The target is a GYD family protein from Planctomycetota.

Target sequence: MATFLSLITFTQQGAEAIEHTLDRAAAFEKSVAQHGGKVRELFWTLGGYDGAIVFDAPDAETAVAIELSLVRKGNVRTQTMAAFDRVQMQAILGKVS

Starting nanobody, numbered sequentially along the chain: QVQLQESGGGLVQAGGSLRLSCAASGRIFSIYDMGWFRQAPGKEREFVAAVDSDDGSTYNADSVKGRFTISRDNAKNTVSLQMNSLKPEDTAVYYCAAGAFLGSNIVRTYYWGQGTQVTVSS

The predicted pose of the binder on its target:
Amino acid sequence: MATFLSLITFTQQGAEAIEHTLDRAAAFEKSVAQHGGKVRELFWTLGGYDGAIVFDAPDAETAVAIELSLVRKGNVRTQTMAAFDRVQMQAILGKVS
Amino acid sequence: QVQLQESGGGLVQAGGSLRLSCAASGRIFSIYDMGWFRQAPGKEREFVAAVDSDDGSTYNADSVKGRFTISRDNAKNTVSLQMNSLKPEDTAVYYCAAGAFLGSNIVRTYYWGQGTQVTVSS
Repeated sequence: MATFLSLITFTQQGAEAIEHTLDRAAAFEKSVAQHGGKVRELFWTLGGYDGAIVFDAPDAETAVAIELSLVRKGNVRTQTMAAFDRVQMQAILGKVS
Repeated sequence: QVQLQESGGGLVQAGGSLRLSCAASGRIFSIYDMGWFRQAPGKEREFVAAVDSDDGSTYNADSVKGRFTISRDNAKNTVSLQMNSLKPEDTAVYYCAAGAFLGSNIVRTYYWGQGTQVTVSS
């Protein structure tokens, strides 16, 4: 199980249909669960991005499938990175030479 | 604004039947899975039944399988729970819910109704 942080920007289409943003977020959360993952946190944000999502997925290929399934709908673009919580980071530190 | 409104609760004798109904806004009904949960006094709220928003598949908790049937009416934006062969242990407050339900895997519940009391006398 790996963790990912996605920074979200609305496309013009997504901004024009903003009234659906809560519904789109719920659909994404179900999609993540259908792929064997889990949304940890989901925020709408002010500033250079319009949202942020922290989610777990079984592996990177599954995370890419989740992201592609989301972006193909045309309402958002994402910048996604691998992320590590305190427990994961503690395990990583055990591997540092 | 009221998102989910239950009706149809009441007092019924064991072995009897009751039908609960839940009215939802059209947006909620079209997007979210719909379901029923119940909570007996001093117990945790438990899953009863759900209907998937995409394909209409239904799922029942084992404790009510064969006795309860969930159904949806797209024209009225309602979801119903037909409860047959009622037992005293079915006594609870029943809540309509909207969320993401994958069978027994409750991913998240976004909206709850106010609840309706069902009392089954022996």

Every structure here is computed, and every effect reflects a model's score for the interface rather than a measurement.

The first mutant is Y32->D/R108->L. In the starting nanobody, Y32 of CDR1 hydrogen-bonds to target D23 and lies against D23 and A26, while R108 of CDR3 forms a salt bridge with target E29. Predicted affinity falls, and the model cannot place the mutant reliably. Both edits remove a polar partner of an acidic residue, and the aspartate may also repel target D23.

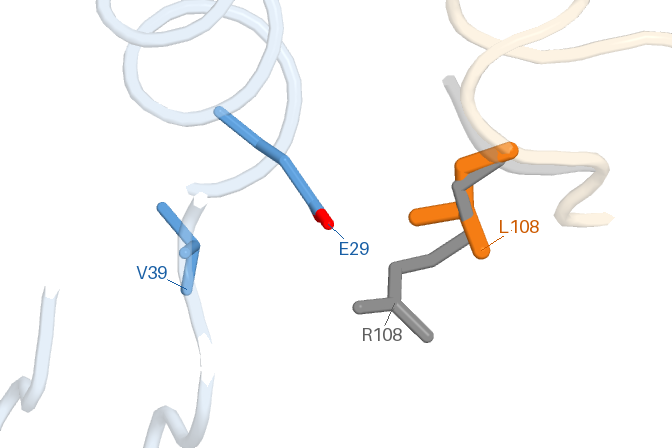
R108->L near target E29 and V39, with the mutant overlaid on the parent pose, the old side chain gray, the new one orange and target residues blue. These views use one predicted model apiece and draw its polar contacts as dashes; only those that persist from model to model count as bonds in the text.

D33->E/R108->F alters two salt bridges, from D33 in CDR1 to target K30 and from R108 to target E29. Computed binding goes down, with no dependable pose. Glutamate keeps the charge but may reach too far, and phenylalanine offers no hydrogen bond to a carboxylate. Either could be responsible.

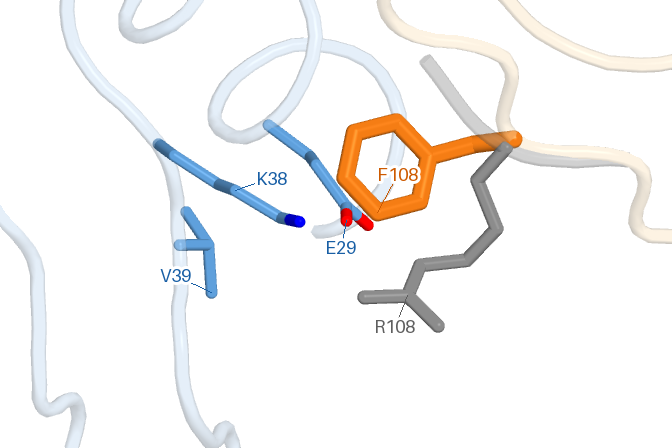
R108->F overlaid on the parent pose, near target E29, K38 and V39.

In CDR3, A100->V/L102->Y replaces an alanine resting on target K30 and a leucine spanning target K30, A33 and Q34. This mutant is inferior by the score, and its placement is uncertain. Both side chains grow, so they may crowd the target helix.

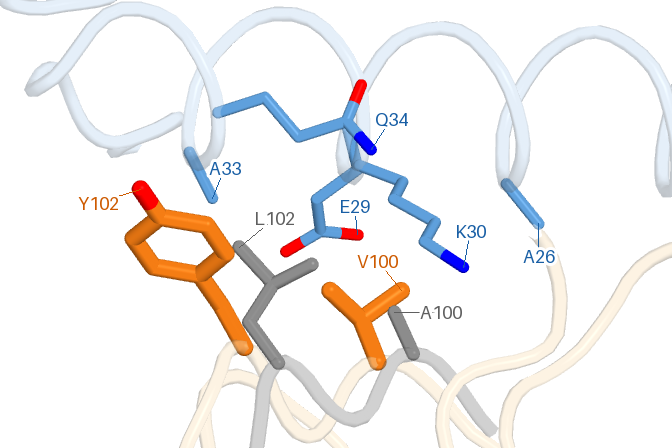
A100->V and L102->Y with target A26, E29, K30, A33 and Q34.

Y32->Q/D52->W exchanges the ring on target D23 and A26 along with a CDR2 aspartate that pairs with target K30. Predicted affinity drops, and no convincing complex forms. Glutamine probably cannot reproduce the ring's broad contact, while tryptophan puts bulk where a charge complemented the lysine.

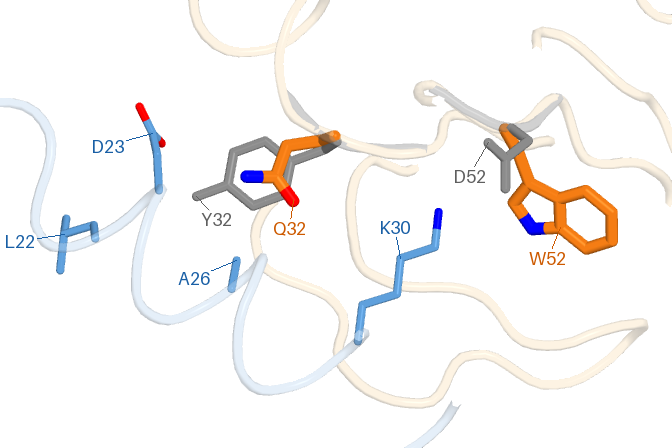
Y32->Q and D52->W superimposed on the parent pose, beside target L22, D23, A26 and K30.

I31->R/D54->T/Y110->N touches all three loops. I31 leans on target D23, D54 pairs with target K30, and Y110 covers target A26 while hydrogen-bonding to E29. Computed binding goes down and the pose becomes unreliable. Arginine could suit the acidic patch, but any benefit may be outweighed by giving up a salt bridge and an aromatic contact.

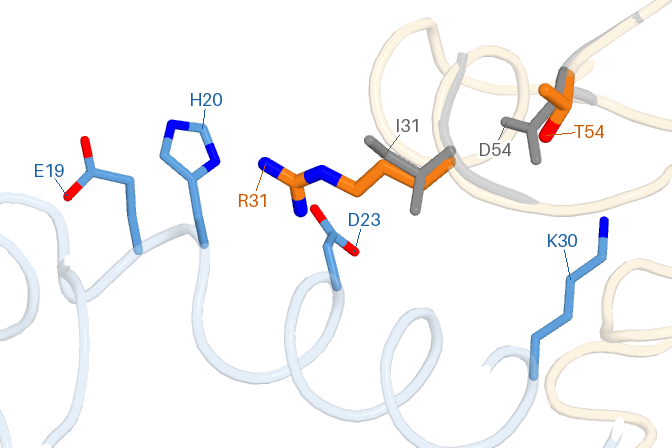
I31->R and D54->T laid onto the parent pose, with target E19, H20, D23 and K30.

With L102->T/R108->K, the edits fall on the leucine over target K30, A33 and Q34 and the arginine paired with target E29. The mutant scores as inferior and lacks a trustworthy pose. Threonine offers less nonpolar surface, and lysine keeps the charge with a different hydrogen-bonding geometry, so either may loosen the fit of CDR3.

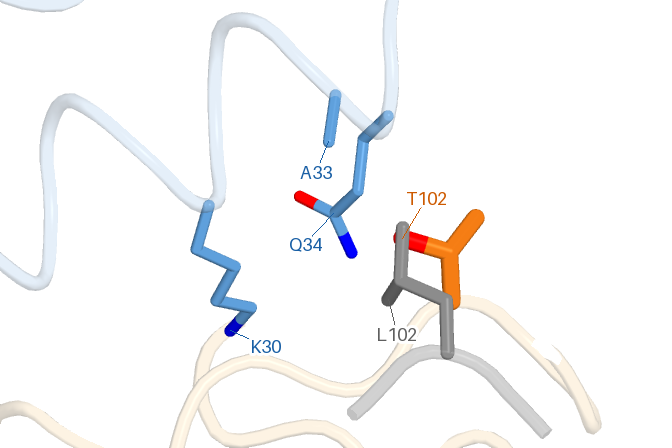
L102->T beside target K30, A33 and Q34.

R27->Y/I31->K reworks CDR1, where R27 forms a salt bridge with target D23 and a hydrogen bond to the backbone of target E19, and I31 also touches D23. Predicted affinity rises, and this mutant becomes the parent sequence. Y27 and K31 both rest against D23, while the arginine's polar bonds are gone. The lysine may keep a favorable charge nearby, but it forms no salt bridge, and the contacts do not explain the gain.

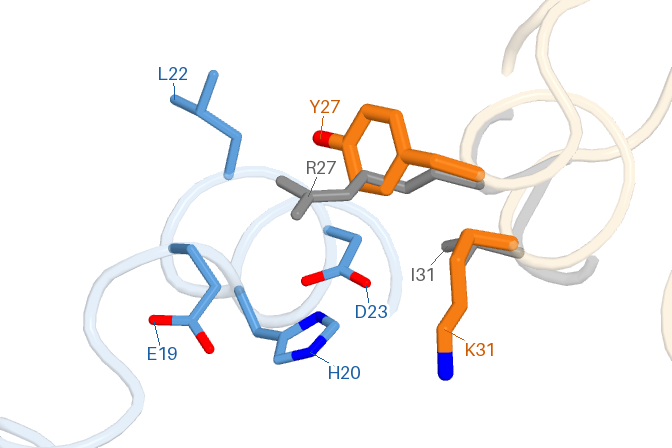
R27->Y and I31->K with target E19, H20, L22 and D23.

In Y32->E/D52->N/Y111->M, the outgoing residues are the ring on target D23 and A26, an aspartate paired with target K30, and a CDR3 tyrosine that grazes target L22. Computed binding goes down sharply, leaving no credible pose. Electrostatics is a plausible cause, since an acid arrives beside D23 while another is withdrawn from K30.

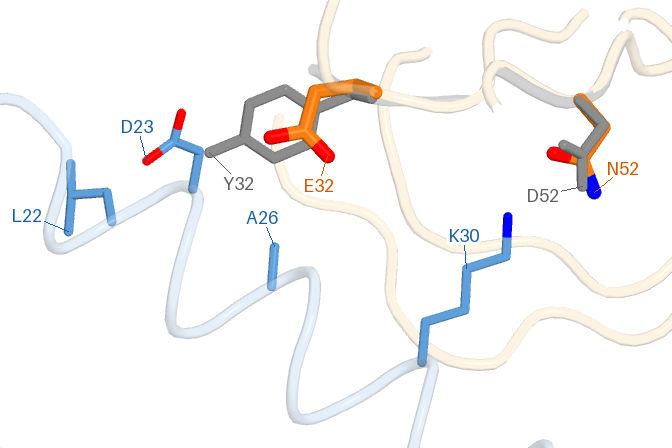
Y32->E and D52->N overlaid on the parent pose, near target L22, D23, A26 and K30.

F101->L/L102->D changes neighbors in CDR3. F101 only brushes target K30, whereas L102 sits against K30, A33 and Q34. The mutant is far inferior by the score and cannot be docked with confidence. Aspartate is probably a poor cover for the alanine and the lysine's hydrocarbon stem, although F101 might also help shape the loop.

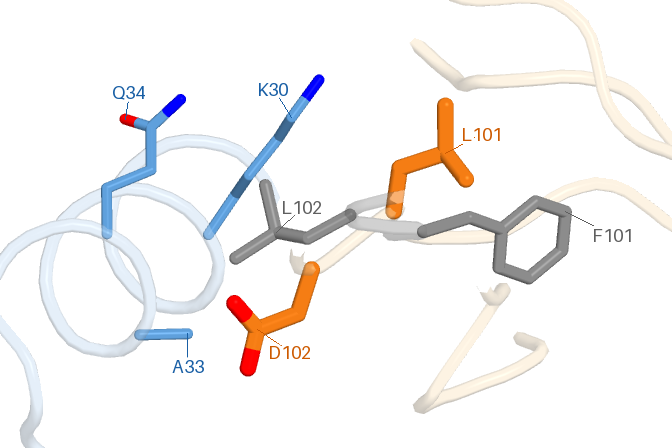
F101->L and L102->D superimposed on the parent pose, with target K30, A33 and Q34.

K31->N/S53->N/I106->V replaces the lysine on target D23, a CDR2 serine at the fringe of target K30, and a CDR3 isoleucine with no stable target contact. Computed binding goes up, and all three edits enter the parent sequence. N31 still lies against D23, while N53 and V106 make no lasting contact. Nanobody Y27 gains a hydrogen bond to the backbone of D23, which suggests that CDR1 settles differently, though no single edit can be credited.

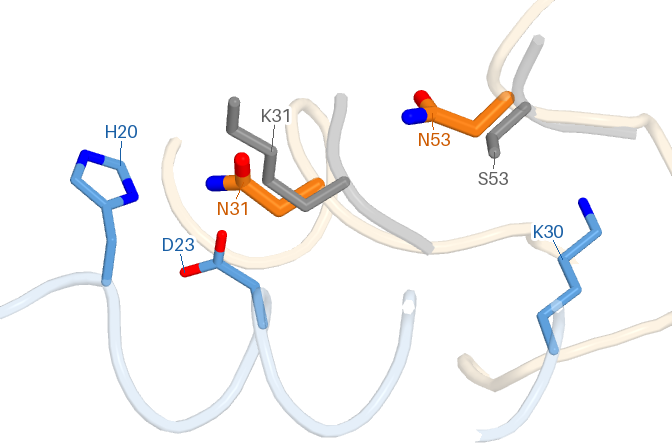
K31->N and S53->N with target H20, D23 and K30.

L102->F/Y110->E swaps the leucine on target K30, A33 and Q34 and the tyrosine that bridges target A26 and E29. Predicted affinity falls steeply, and the model finds no firm placement. Glutamate would confront E29 with a like charge, and a rigid phenyl ring may fit the leucine's site poorly.

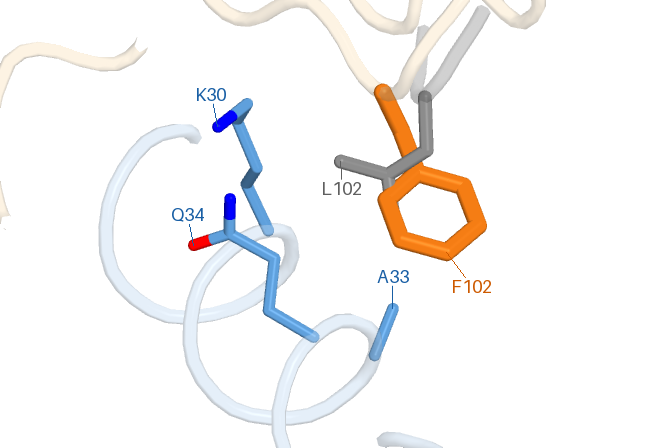
L102->F next to target K30, A33 and Q34.

D54->Y/Y110->W acts on an aspartate that now only skims target K30 and on the tyrosine at target A26 and E29. By the score the mutant is much inferior, and its pose is doubtful. Tryptophan is aromatic but lacks the hydroxyl suited to reaching E29, and the other edit reduces the negative charge around K30.

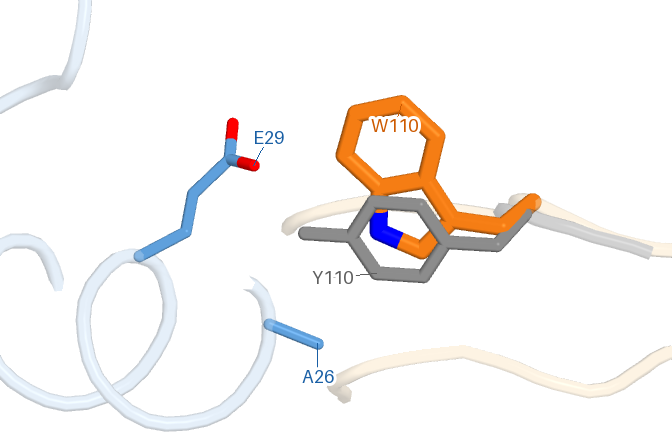
Y110->W laid onto the parent pose, beside target A26 and E29.

N31->D/D54->V changes the asparagine against target D23 and the aspartate at the edge of target K30. Computed binding goes far down, without a reliable complex. Aspartate has nearly the shape of asparagine, so repulsion from D23 is a reasonable suspect, but the loss of D54 may matter as well.

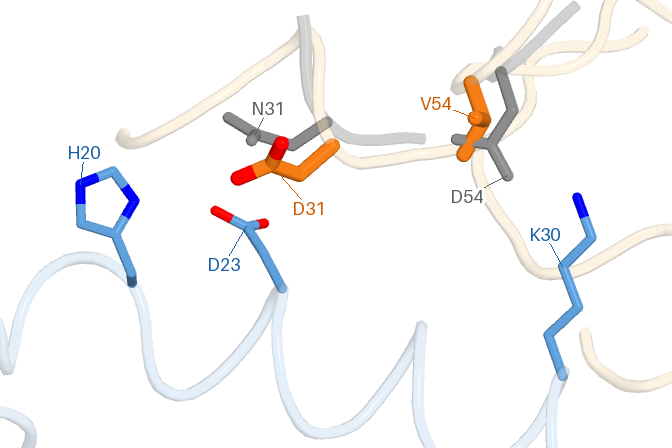
N31->D and D54->V with target H20, D23 and K30.

D54->I/R108->K/Y111->G replaces the arginine paired with target E29, together with D54 and Y111, which lightly touch target K30 and L22 respectively. Predicted affinity falls a long way, and no pose is well supported. Keeping a positive charge at 108 is not enough in this combination. Glycine may also make the base of CDR3 too flexible.

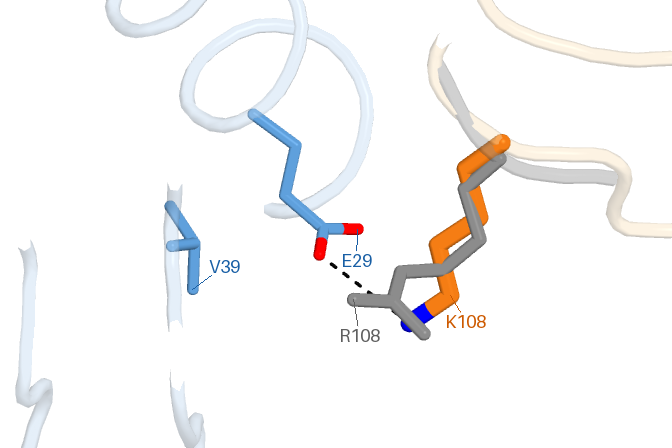
R108->K near target E29 and V39.

N31->G/Y110->D alters the side chain on target D23 and the ring on target A26 and E29. The result is markedly inferior by the score, with an unresolved binding position. Glycine leaves no side chain to meet D23, and aspartate probably both uncovers A26 and repels E29.

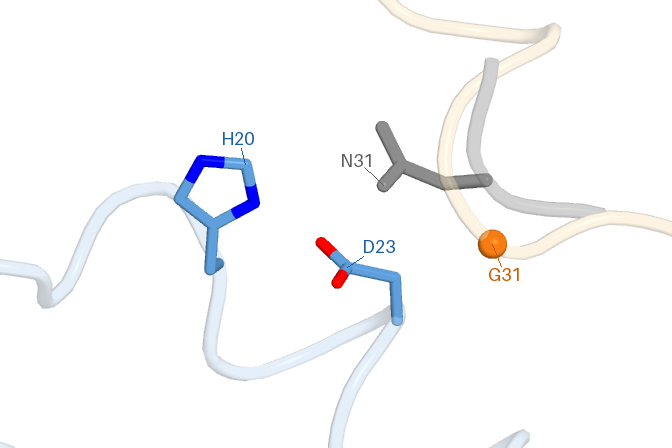
N31->G overlaid on the parent pose, near target H20 and D23.

N31->S/D54->N/Y110->F makes modest chemical changes to the residues facing target D23, K30 and the A26/E29 pair, respectively. Computed binding goes down greatly. A pose is still obtained, but S31 merely grazes target L22, D23 and A26, N54 has no steady contact, and F110 only brushes A26 and E29. Nanobody Y27 also loses its hydrogen bonds and packing with D23. Without its hydroxyl, the ring at 110 cannot bond to E29, and the three edits together appear to loosen the wider interface.

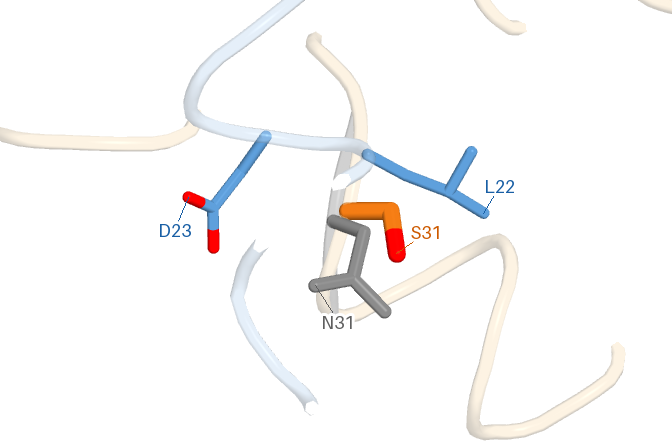
N31->S near target L22 and D23, with the parent nanobody laid onto the mutant's pose.

Y27->R/R108->N restores the original residue at 27, where tyrosine hydrogen-bonds to both the side chain and backbone of target D23, and replaces the arginine paired with target E29. The mutant is superior by the score and becomes the parent sequence. R27 forms a salt bridge with D23 and lies against target H20, while nanobody Y32 regains its hydrogen bond to D23. N108 stays against E29 and hydrogen-bonds to it. A salt bridge at 108 is thus dispensable in this setting, though the gain may come from either edit.

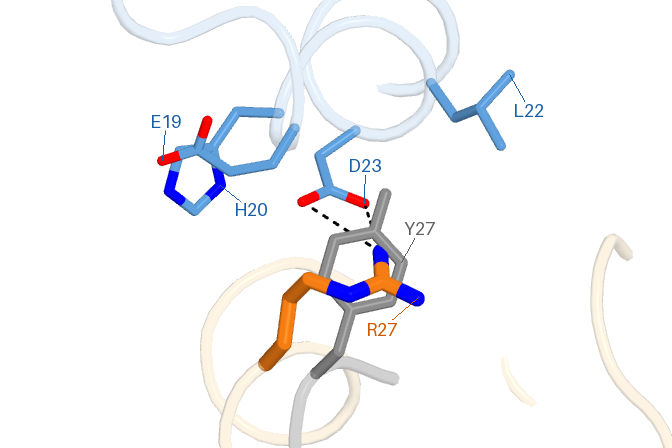
Y27->R with target E19, H20, L22 and D23.

Y32->K/L102->Y replaces the tyrosine that covers target A26 and bonds to the side chain and backbone of D23, plus the leucine on target K30, A33 and Q34. Predicted affinity falls heavily, and the model settles on no clear pose. A charge complementary to D23 does not rescue this pair, perhaps because the ring at 32 is needed or because tyrosine is too large at 102.

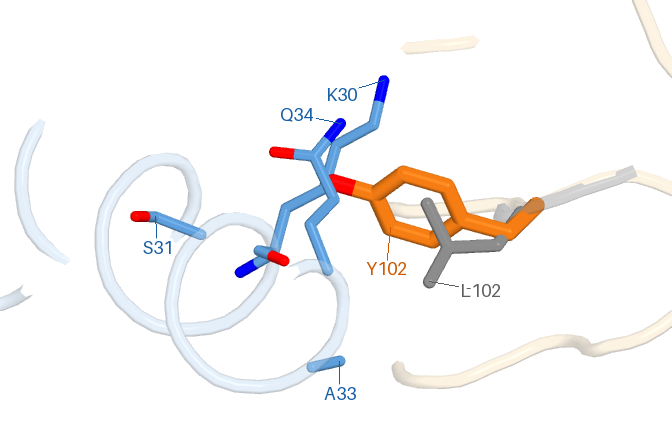
L102->Y superimposed on the parent pose, with target K30, S31, A33 and Q34.

D33->N/F101->I/Y110->F edits an aspartate paired with target K30, a phenylalanine just touching that lysine, and the tyrosine on target A26 and E29. Computed binding goes down substantially, and the placement is again uncertain. The edits at 33 and 110 preserve shape while removing a charge and a hydroxyl, which suggests that these polar groups matter, although the change at 101 cannot be excluded.

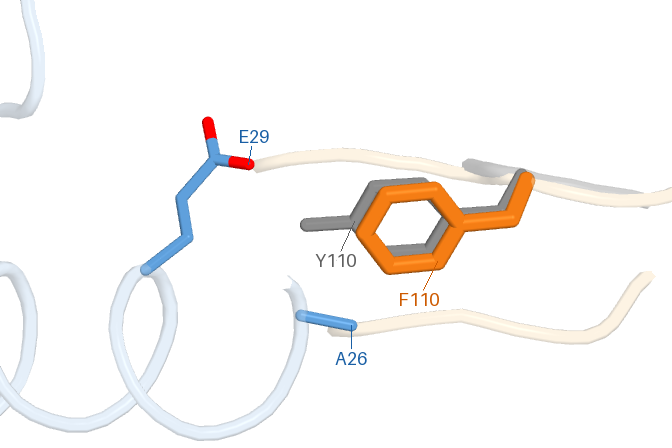
Y110->F overlaid on the parent pose, beside target A26 and E29.

The best design overall is the parent sequence produced by Y27->R/R108->N. It differs from the start by I31->N/S53->N/I106->V/R108->N, is far superior by the score, and has a confidently predicted interface.

Final sequence: QVQLQESGGGLVQAGGSLRLSCAASGRIFSNYDMGWFRQAPGKEREFVAAVDNDDGSTYNADSVKGRFTISRDNAKNTVSLQMNSLKPEDTAVYYCAAGAFLGSNVVNTYYWGQGTQVTVSS

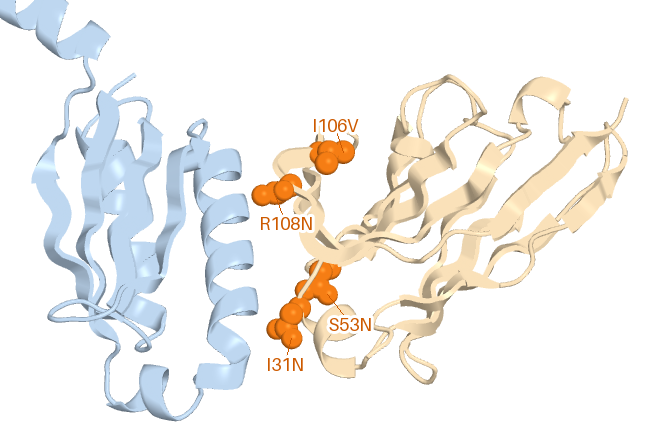
The whole final complex, with the target pale blue, the nanobody pale orange and side chains that differ from the start as orange spheres.

The predictions favor a binder that matches the charges along one helical face of the target and covers the alanines between them. Target D23 is met by nanobody R27, N31 and Y32, which supply a positive charge, a compact neutral side chain and a hydrogen-bonding ring. Tyrosine at 27 and lysine at 31 also appear in an improved design. Target K30 is matched by aspartates at nanobody 33, 52 and 54, with a small alanine at 100 alongside. Target E29 takes hydrogen bonds from nanobody Y110 and N108. Nonpolar cover comes from the rings of Y32 and Y110 over target A26, L102 over target K30, A33 and Q34, and V107 over target E29 and A33.

The predictions disfavor acids at nanobody 31, 32 or 110, removal of the aspartates around target K30, and replacement of Y32, L102 or Y110, even by similar residues. Since every mutant combines edits, these preferences are inferred from recurring patterns and are not isolated for any one position.